# Fitting a minibinder to a UbiC transcription regulator-associated domain

Exposed aromatic rings bordered by prolines and acidic loops pose a mixed problem for a binder, which has to cover nonpolar surface while leaving polar groups either paired or open to water. The site on this target, a UbiC transcription regulator-associated domain-containing protein from Bacillales, was of that kind.

Target sequence: MEFLKYEPEFSPISVFITRFFDNKSKKLVYEQETKFPIPTLITDDNIEIFEKEYLVKERKFAFNEDAFMTIYYLEELVYRSIT

Starting minibinder, 64 residues: MTEEEKIELFEKRFNRFMDSLIDAYEKIVGDEAMVKALKQIKEKILSLRRQGFRPTSREVILNQ

Co-folded model of the target and the binder:
């Protein structure tokens, strides 16, 4: 277990980072960095990235001294005819 | 610096960070669900610090 021995010196936020990972492969699908927040997603939201459709399966937040990161783990939707 | 003084300094700095973050989601995005979630995270992390846990700057998991 890694153990931090010092307190982060948090300051007002200056950057927002969003990362999308394929939940199965753990591979990065897409990321962006902005100066402003973007709307967040929740579990079972649909999102299309590079012509593939995904469901959001998990959301994580990460903080550092001046940044907020949102991490999504996505499951690719594979449609099968049921009718 | 005493442990209590360290906790108070952390609370001051972390509150400032989280309040700027929450304000951004409230005023720029208007995302009330996210504002509520961030307020809950803020209180959770402050509580953990008072219990003697040192939060990392890398990751906080929110269950969906």
């Amino acid at each position: 277990m890694e153990f931090l021995k010092y307190e982060p010196e948090f300051s007002p936020i200056s950057v927002f980072i969003t990362r999308f990972f394929d939940n199965k492969s753990k591979k990065l699908v897409y990321e962006q960095e902005t100066k402003f927040p973007i709307p967040t997603l929740i579990t079972d939201d649909n999102i299309e990235i590079f012509e593939k459709e995904y469901l959001v399966k998990e959301r994580k937040f990460a903080f550092n001294e001046d940044a907020f990161m949102t991490i999504y783990y996505l499951e690719e939707l594979v449609y099968r005819s049921i009718t | 610096m005493t442990e209590e003084e360290k906790i108070e300094l952390f609370e001051k700095r972390f509150n400032r960070f989280m309040d700027s973050l929450i304000d951004a989601y409230e005023k720029i995005v208007g995302d009330e669900a996210m504002v509520k979630a961030l307020k809950q995270i803020k209180e959770k992390i402050l509580s953990l610090r008072r219990q003697g846990f040192r939060p990392t700057s890398r990751e906080v998991i929110l269950n969906q």

The target's strands supplied F16, F61, F63 and F68, flanked by loops carrying E7 to I13, P37 to T40, and E65 and D66. The binder met them with two helices, a loop and a short strand. Each round made one substitution in the working design, the best variant up to that point. All structures and outcomes were computed rather than measured, and each comparison reflects how a structure prediction model rated the variant's interface.

## The first helix and the binder's loop

Round 1 tried Y25N, which scored far below the starting design. On the binder's first helix, Y25 had rested against target F16, P37, T40 and F68. Asparagine is shorter and more polar, and probably could not span this largely nonpolar patch. The variant could not be placed with confidence, so its own contacts were unknown.

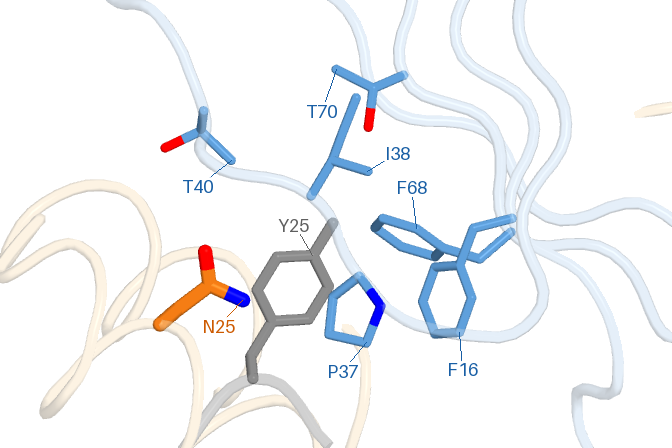
Y25N near target F16, P37, T40 and F68, with the old side chain in gray, the new one in orange and target residues in blue. The close-ups each come from a single predicted structure, whose polar contacts are dashed; some don't hold up in repeat predictions, and the text doesn't count them.

In round 2, T56W came out about level with the working design and was not kept. The loop threonine had touched target L4. Tryptophan also reached target E7 and P8 and hydrogen-bonded to the backbone of Y6, while binder Q64 met target R59. These added contacts brought no predicted advantage.

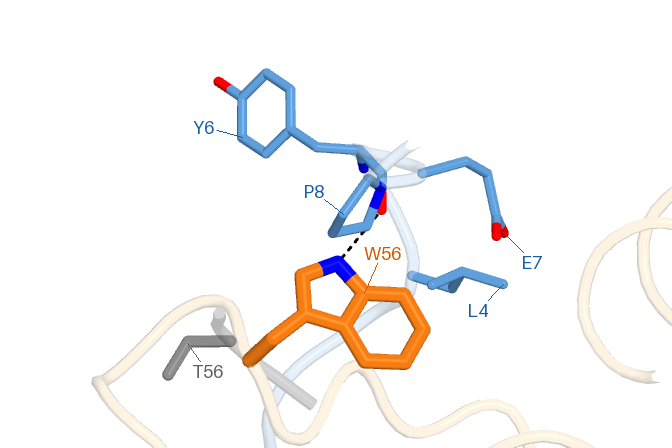
T56W beside target L4, Y6, E7 and P8.

F17K, in round 3, came out behind in the prediction. From the middle of the first helix, F17 had nestled among target F10, S11, I13, F63, E65, D66 and A67. Lysine kept the contact with target I13 and hydrogen-bonded to the backbones of N64 and E65, which apparently did not repay the loss of the ring's broad packing.

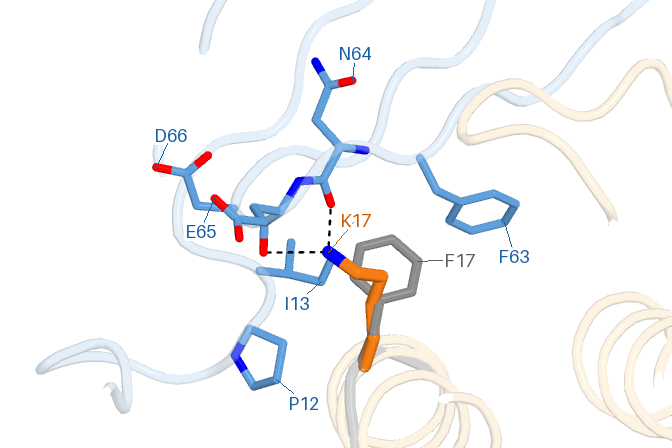
F17K with target I13, F63, N64 and E65, the old binder laid onto the new pose.

Round 4 introduced L21F and scored far below the working design. One turn further along the helix, L21 had fitted among target I13, F16, F63 and F68. No reliable pose emerged with phenylalanine, suggesting that a larger, rigid ring did not fit despite the aromatic surroundings.

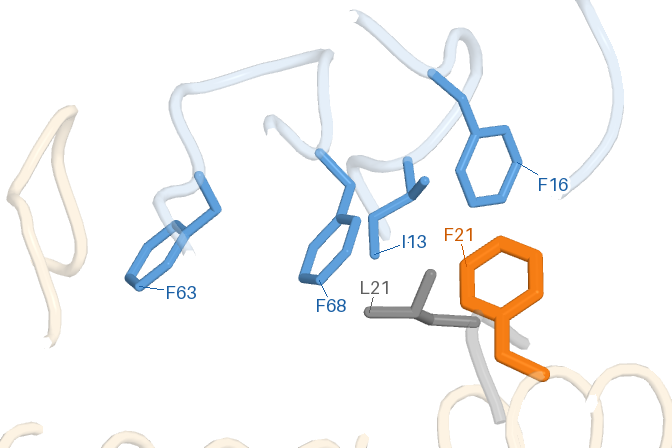
L21F among target I13, F16, F63 and F68.

With Y25A, round 5 fell far behind in the prediction, and the binder's placement was uncertain. Alanine suits a helix and adds no polar group, so the likely problem it shared with asparagine was removal of the ring that lay between target F16, P37, T40 and F68.

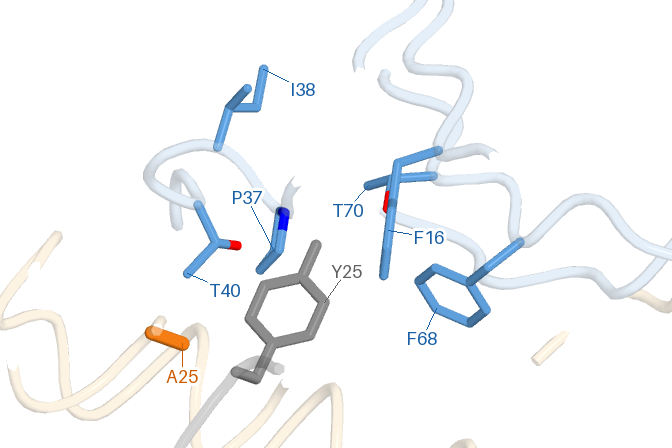
Y25A facing target F16, P37, T40 and F68.

R13L scored far below the working design in round 6. This first-helix arginine had lain against target E9 and F10 and formed a salt bridge with E9. Leucine gave no dependable pose, perhaps because it offered neither the reach nor the charge suited to that acidic loop.

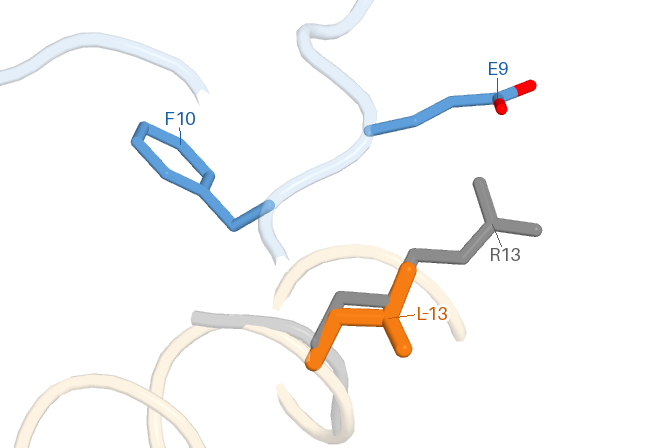
R13L near target E9 and F10, the variant laid onto the earlier design's pose.

Round 7, V29N, came out behind. At the end of the first helix, valine had covered target P37 and P39, whereas asparagine made no lasting contact. Proline rings present nonpolar surface and have no backbone NH to donate, which plausibly made them poor partners for an amide.

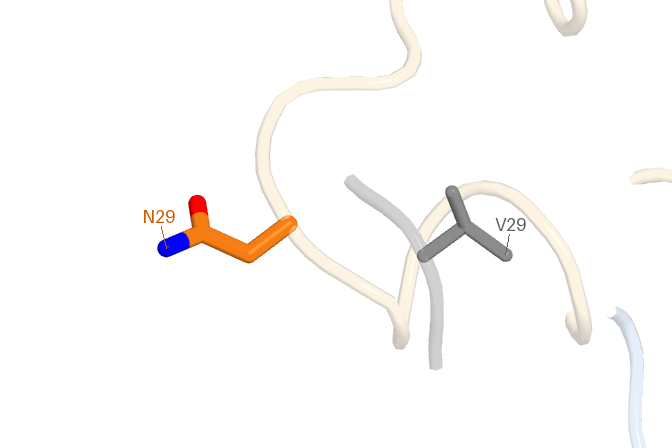
V29N, the old binder laid onto the new pose, with no target residue close enough to be drawn.

In round 8, A24P scored far below the working design. The small alanine had sat against target P37, and the proline variant had no trustworthy pose. Proline cannot donate a helical backbone hydrogen bond, so it may have distorted the stretch carrying binder L21 and Y25.

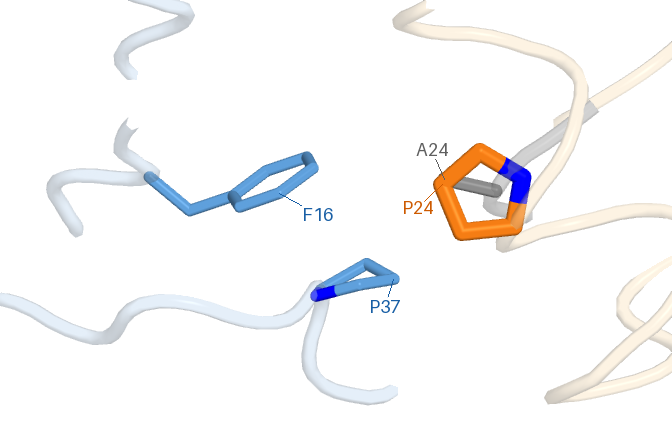
A24P near target F16 and P37, the variant laid onto the earlier design's pose.

L21Y, tried in round 9, came out far behind in the prediction. Leucine's fit among target I13, F16, F63 and F68 again gave way to an uncertain complex. Since phenylalanine had fared similarly, ring size and shape were a likelier cause than the hydroxyl.

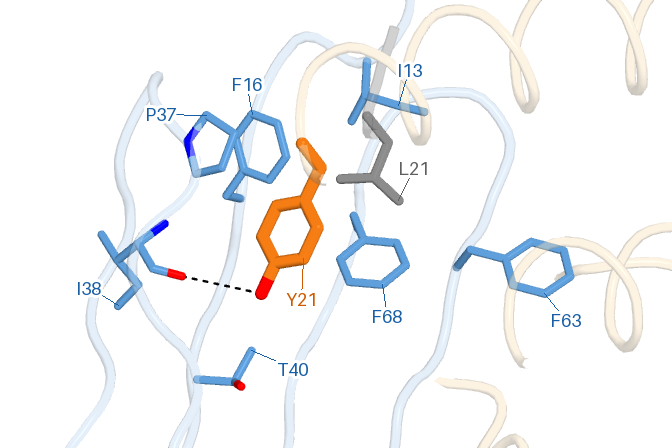
L21Y surrounded by target I13, F16, F63 and F68.

Round 10 made S20Y, which scored below the working design. The first-helix serine had hydrogen-bonded to the backbone of target I13. Tyrosine leaned on target P12 and I13 without that bond. Binder F10 and F14 also lost contact with target F10, and binder R13 lost its salt bridge to target E9, as though the added bulk had shifted the helix.

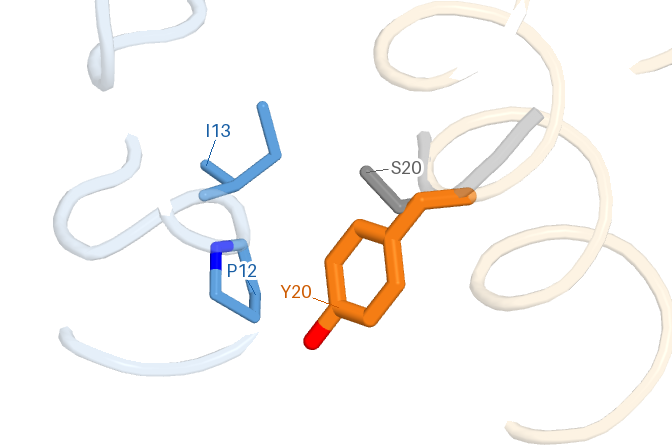
S20Y beside target P12 and I13, the old binder laid onto the new pose.

In round 11, T56S came out ahead in the prediction and entered the working design. Removing a methyl group from this loop residue exchanged contact with target L4 for a glancing approach to target P8. The contacts did not explain the gain.

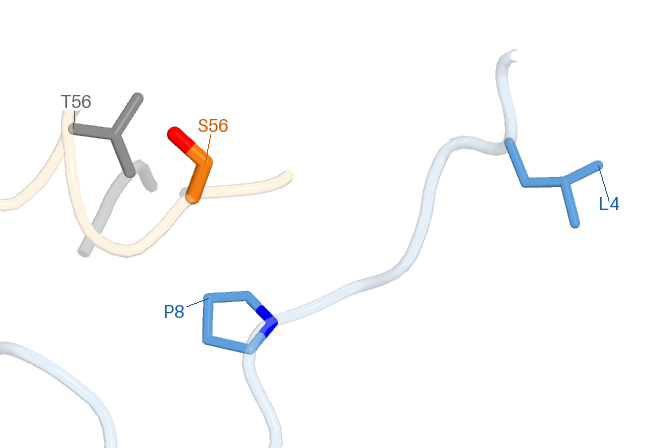
T56S with target L4 and P8.

F17I, in round 12, scored far below the new working design and left the pose unresolved. Isoleucine is hydrophobic, but it branches close to the backbone and lacks the flat face that had lain between target F10, I13, F63 and the E65 loop. Together with the lysine result, this suggested a need for phenylalanine's shape.

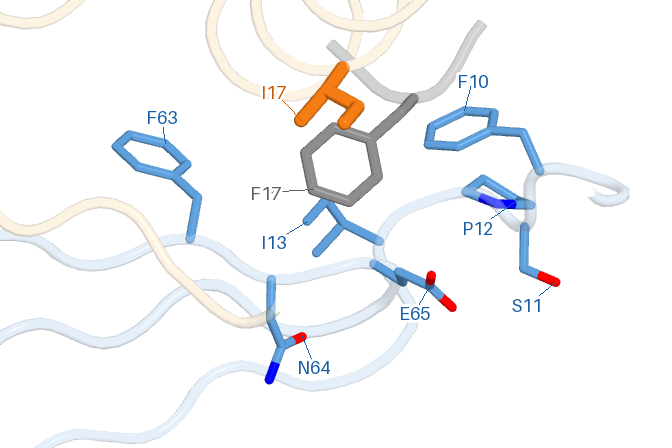
F17I among target F10, S11, I13, F63 and E65.

Round 13 tested S20I, which came out far behind. In the working design, serine touched target P12 and bonded to the backbone of target I13; with isoleucine, the model could not settle on a placement. As with tyrosine, a bulkier group had replaced a small hydrogen-bonding one, probably where the chains approached too closely to admit it.

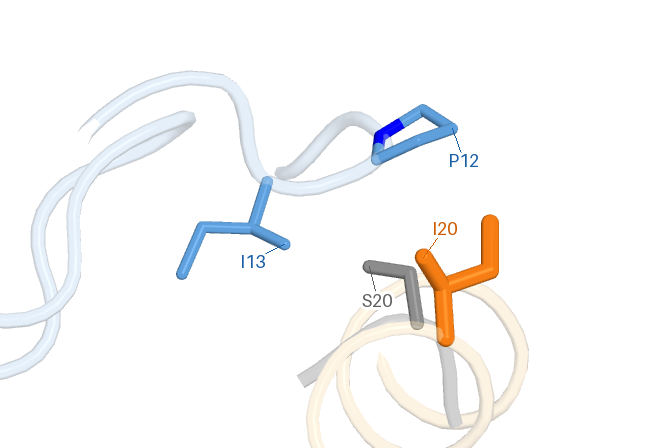
S20I near target P12 and I13, the variant laid onto the earlier design's pose.

## The two helices over the aromatic strands

A37L scored above the working design in round 14 and was carried forward with T56S. On the second helix, alanine had made no consistent contact, while leucine reached target F61. Binder Y25 also gained a hydrogen bond to the backbone of target I38. Fuller coverage of the F61 ring, already contacted by binder M34 and I41, was a plausible source of the improvement.

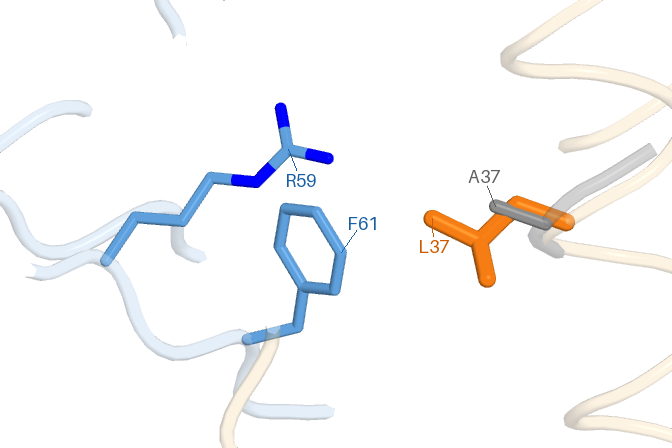
A37L beside target R59 and F61.

In round 15, Y25S came out far behind in the prediction, with no credible pose. Tyrosine had contacted target F16, P37, T40 and F68 and bonded to the I38 backbone. Serine retained a hydroxyl but presumably reached too short a distance to replace that packing, much like asparagine and alanine.

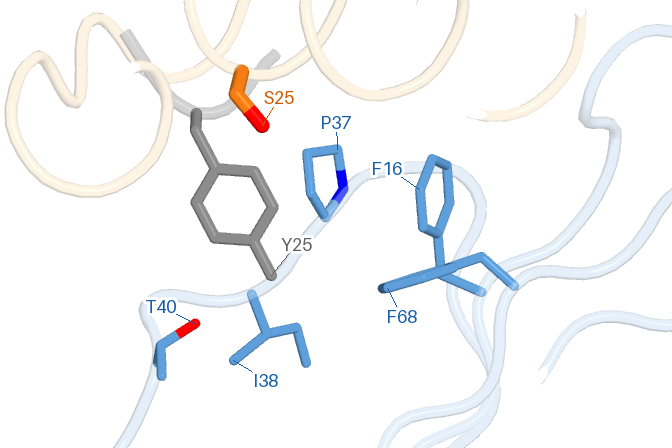
Y25S facing target F16, P37, I38, T40 and F68.

## The loop leading into the strand

Round 16, R54H, scored about the same as the working design and was set aside. The loop arginine had rested on target E7, whereas histidine only grazed target F3 and E7. The arginine's contact therefore seemed to contribute little, despite the opposite charges.

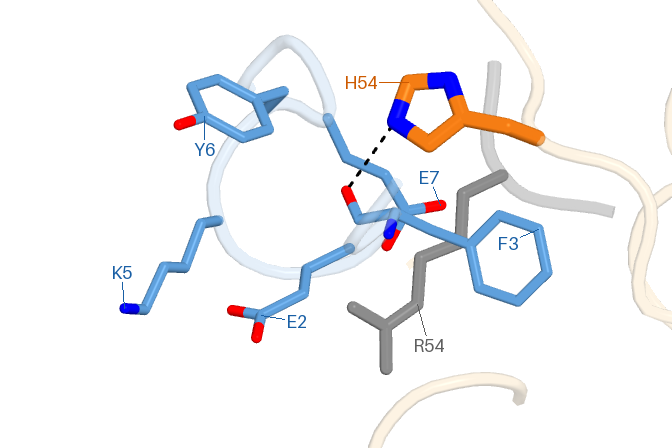
R54H near target F3 and E7.

R58L came out roughly even in round 17 and was not adopted. Arginine had lain against target N64. From the same loop position, leucine contacted target F10 and F63, and its backbone hydrogen-bonded to that of F63. The exchange may have balanced out, although the contacts alone did not show why.

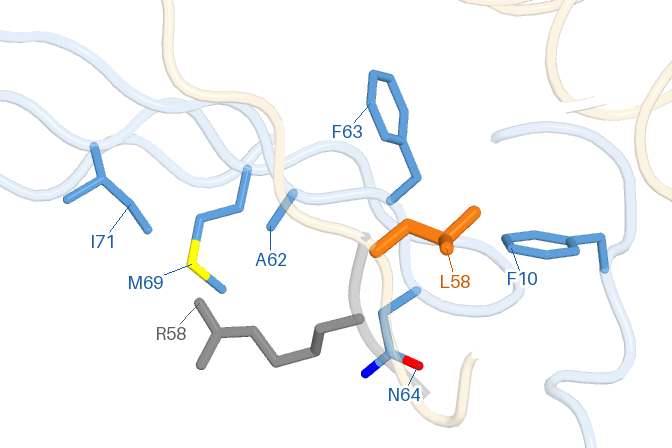
R58L with target F10, F63 and N64.

## The aromatic patch and the strand edge

In round 18, Y25F scored about level with the working design, which retained tyrosine. Phenylalanine still met target P37, T40 and F68 but lost the F16 contact and the bond to the I38 backbone, while binder L21 picked up target I13. Set against the three smaller replacements, this implied that the ring mattered and the hydroxyl was dispensable.

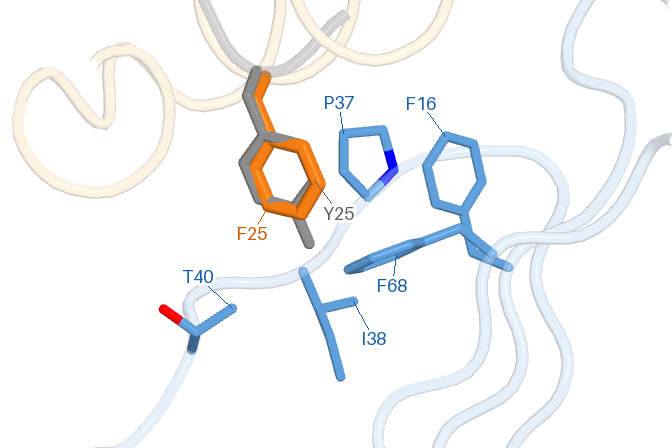
Y25F among target F16, P37, I38, T40 and F68.

Round 19 introduced L62I, which came out ahead in the prediction and was kept. On the binder's strand, leucine had only brushed target R59. Isoleucine lay against target F63 and formed a backbone-to-backbone hydrogen bond with target F61. Binder P55, E59 and V60 gained contacts with target P8, N64 and F10, respectively. Beta-branched residues favor extended backbones, so isoleucine may have helped the whole segment pair with the target's strand.

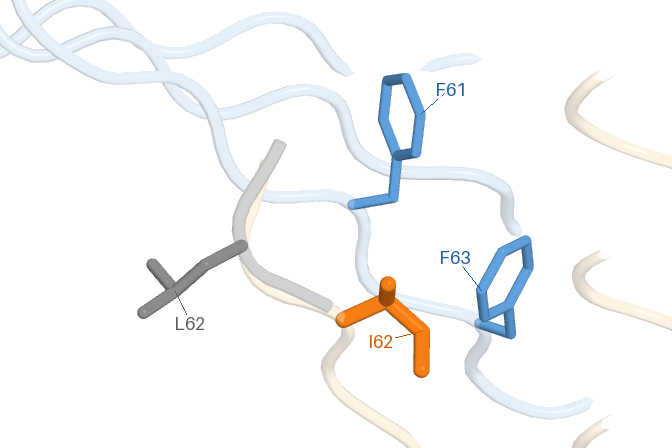
L62I beside target F61 and F63, the old binder laid onto the new pose.

## The whole interface

The best design combined T56S/A37L/L62I. It scored far above the start, and its interface was predicted with confidence.

Final sequence: MTEEEKIELFEKRFNRFMDSLIDAYEKIVGDEAMVKLLKQIKEKILSLRRQGFRPSSREVIINQ

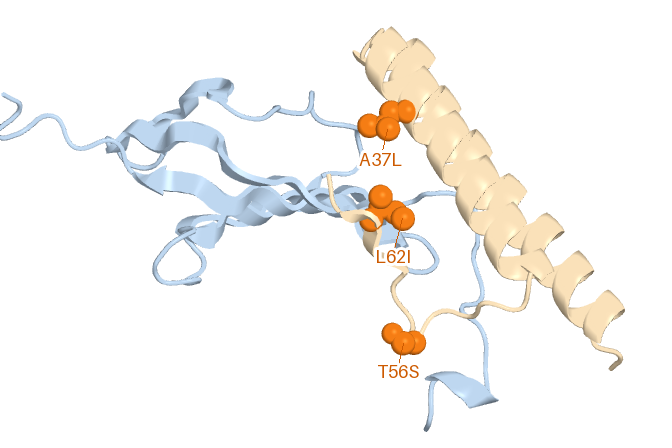
The whole final complex, with the target in pale blue, the binder in pale orange and the side chains of T56S/A37L/L62I as orange spheres.

The predictions favored a closely fitted first helix as the core of the interface. They preferred phenylalanine at binder position 17, between the target's loops and F63; leucine at 21, against target F16, F63 and F68; and tyrosine or phenylalanine at 25, over target P37, T40 and F68. Around this core, they favored serine at binder position 20 beside the target's backbone, alanine at 24 and valine at 29 against its prolines, and arginine at 13 by its acidic loop, although that arginine's salt bridge was absent from the final model.

Elsewhere on the binder, the predictions favored leucine at 37 to cover target F61, isoleucine at 62 in a strand paired with the target's backbone, and, for unclear reasons, serine at 56. They argued against small side chains at 25, lysine or isoleucine at 17, aromatic rings at 21, bulk at 20, proline at 24, asparagine at 29 and leucine at 13. Extra contacts from the binder's loop were not enough by themselves to improve predicted binding.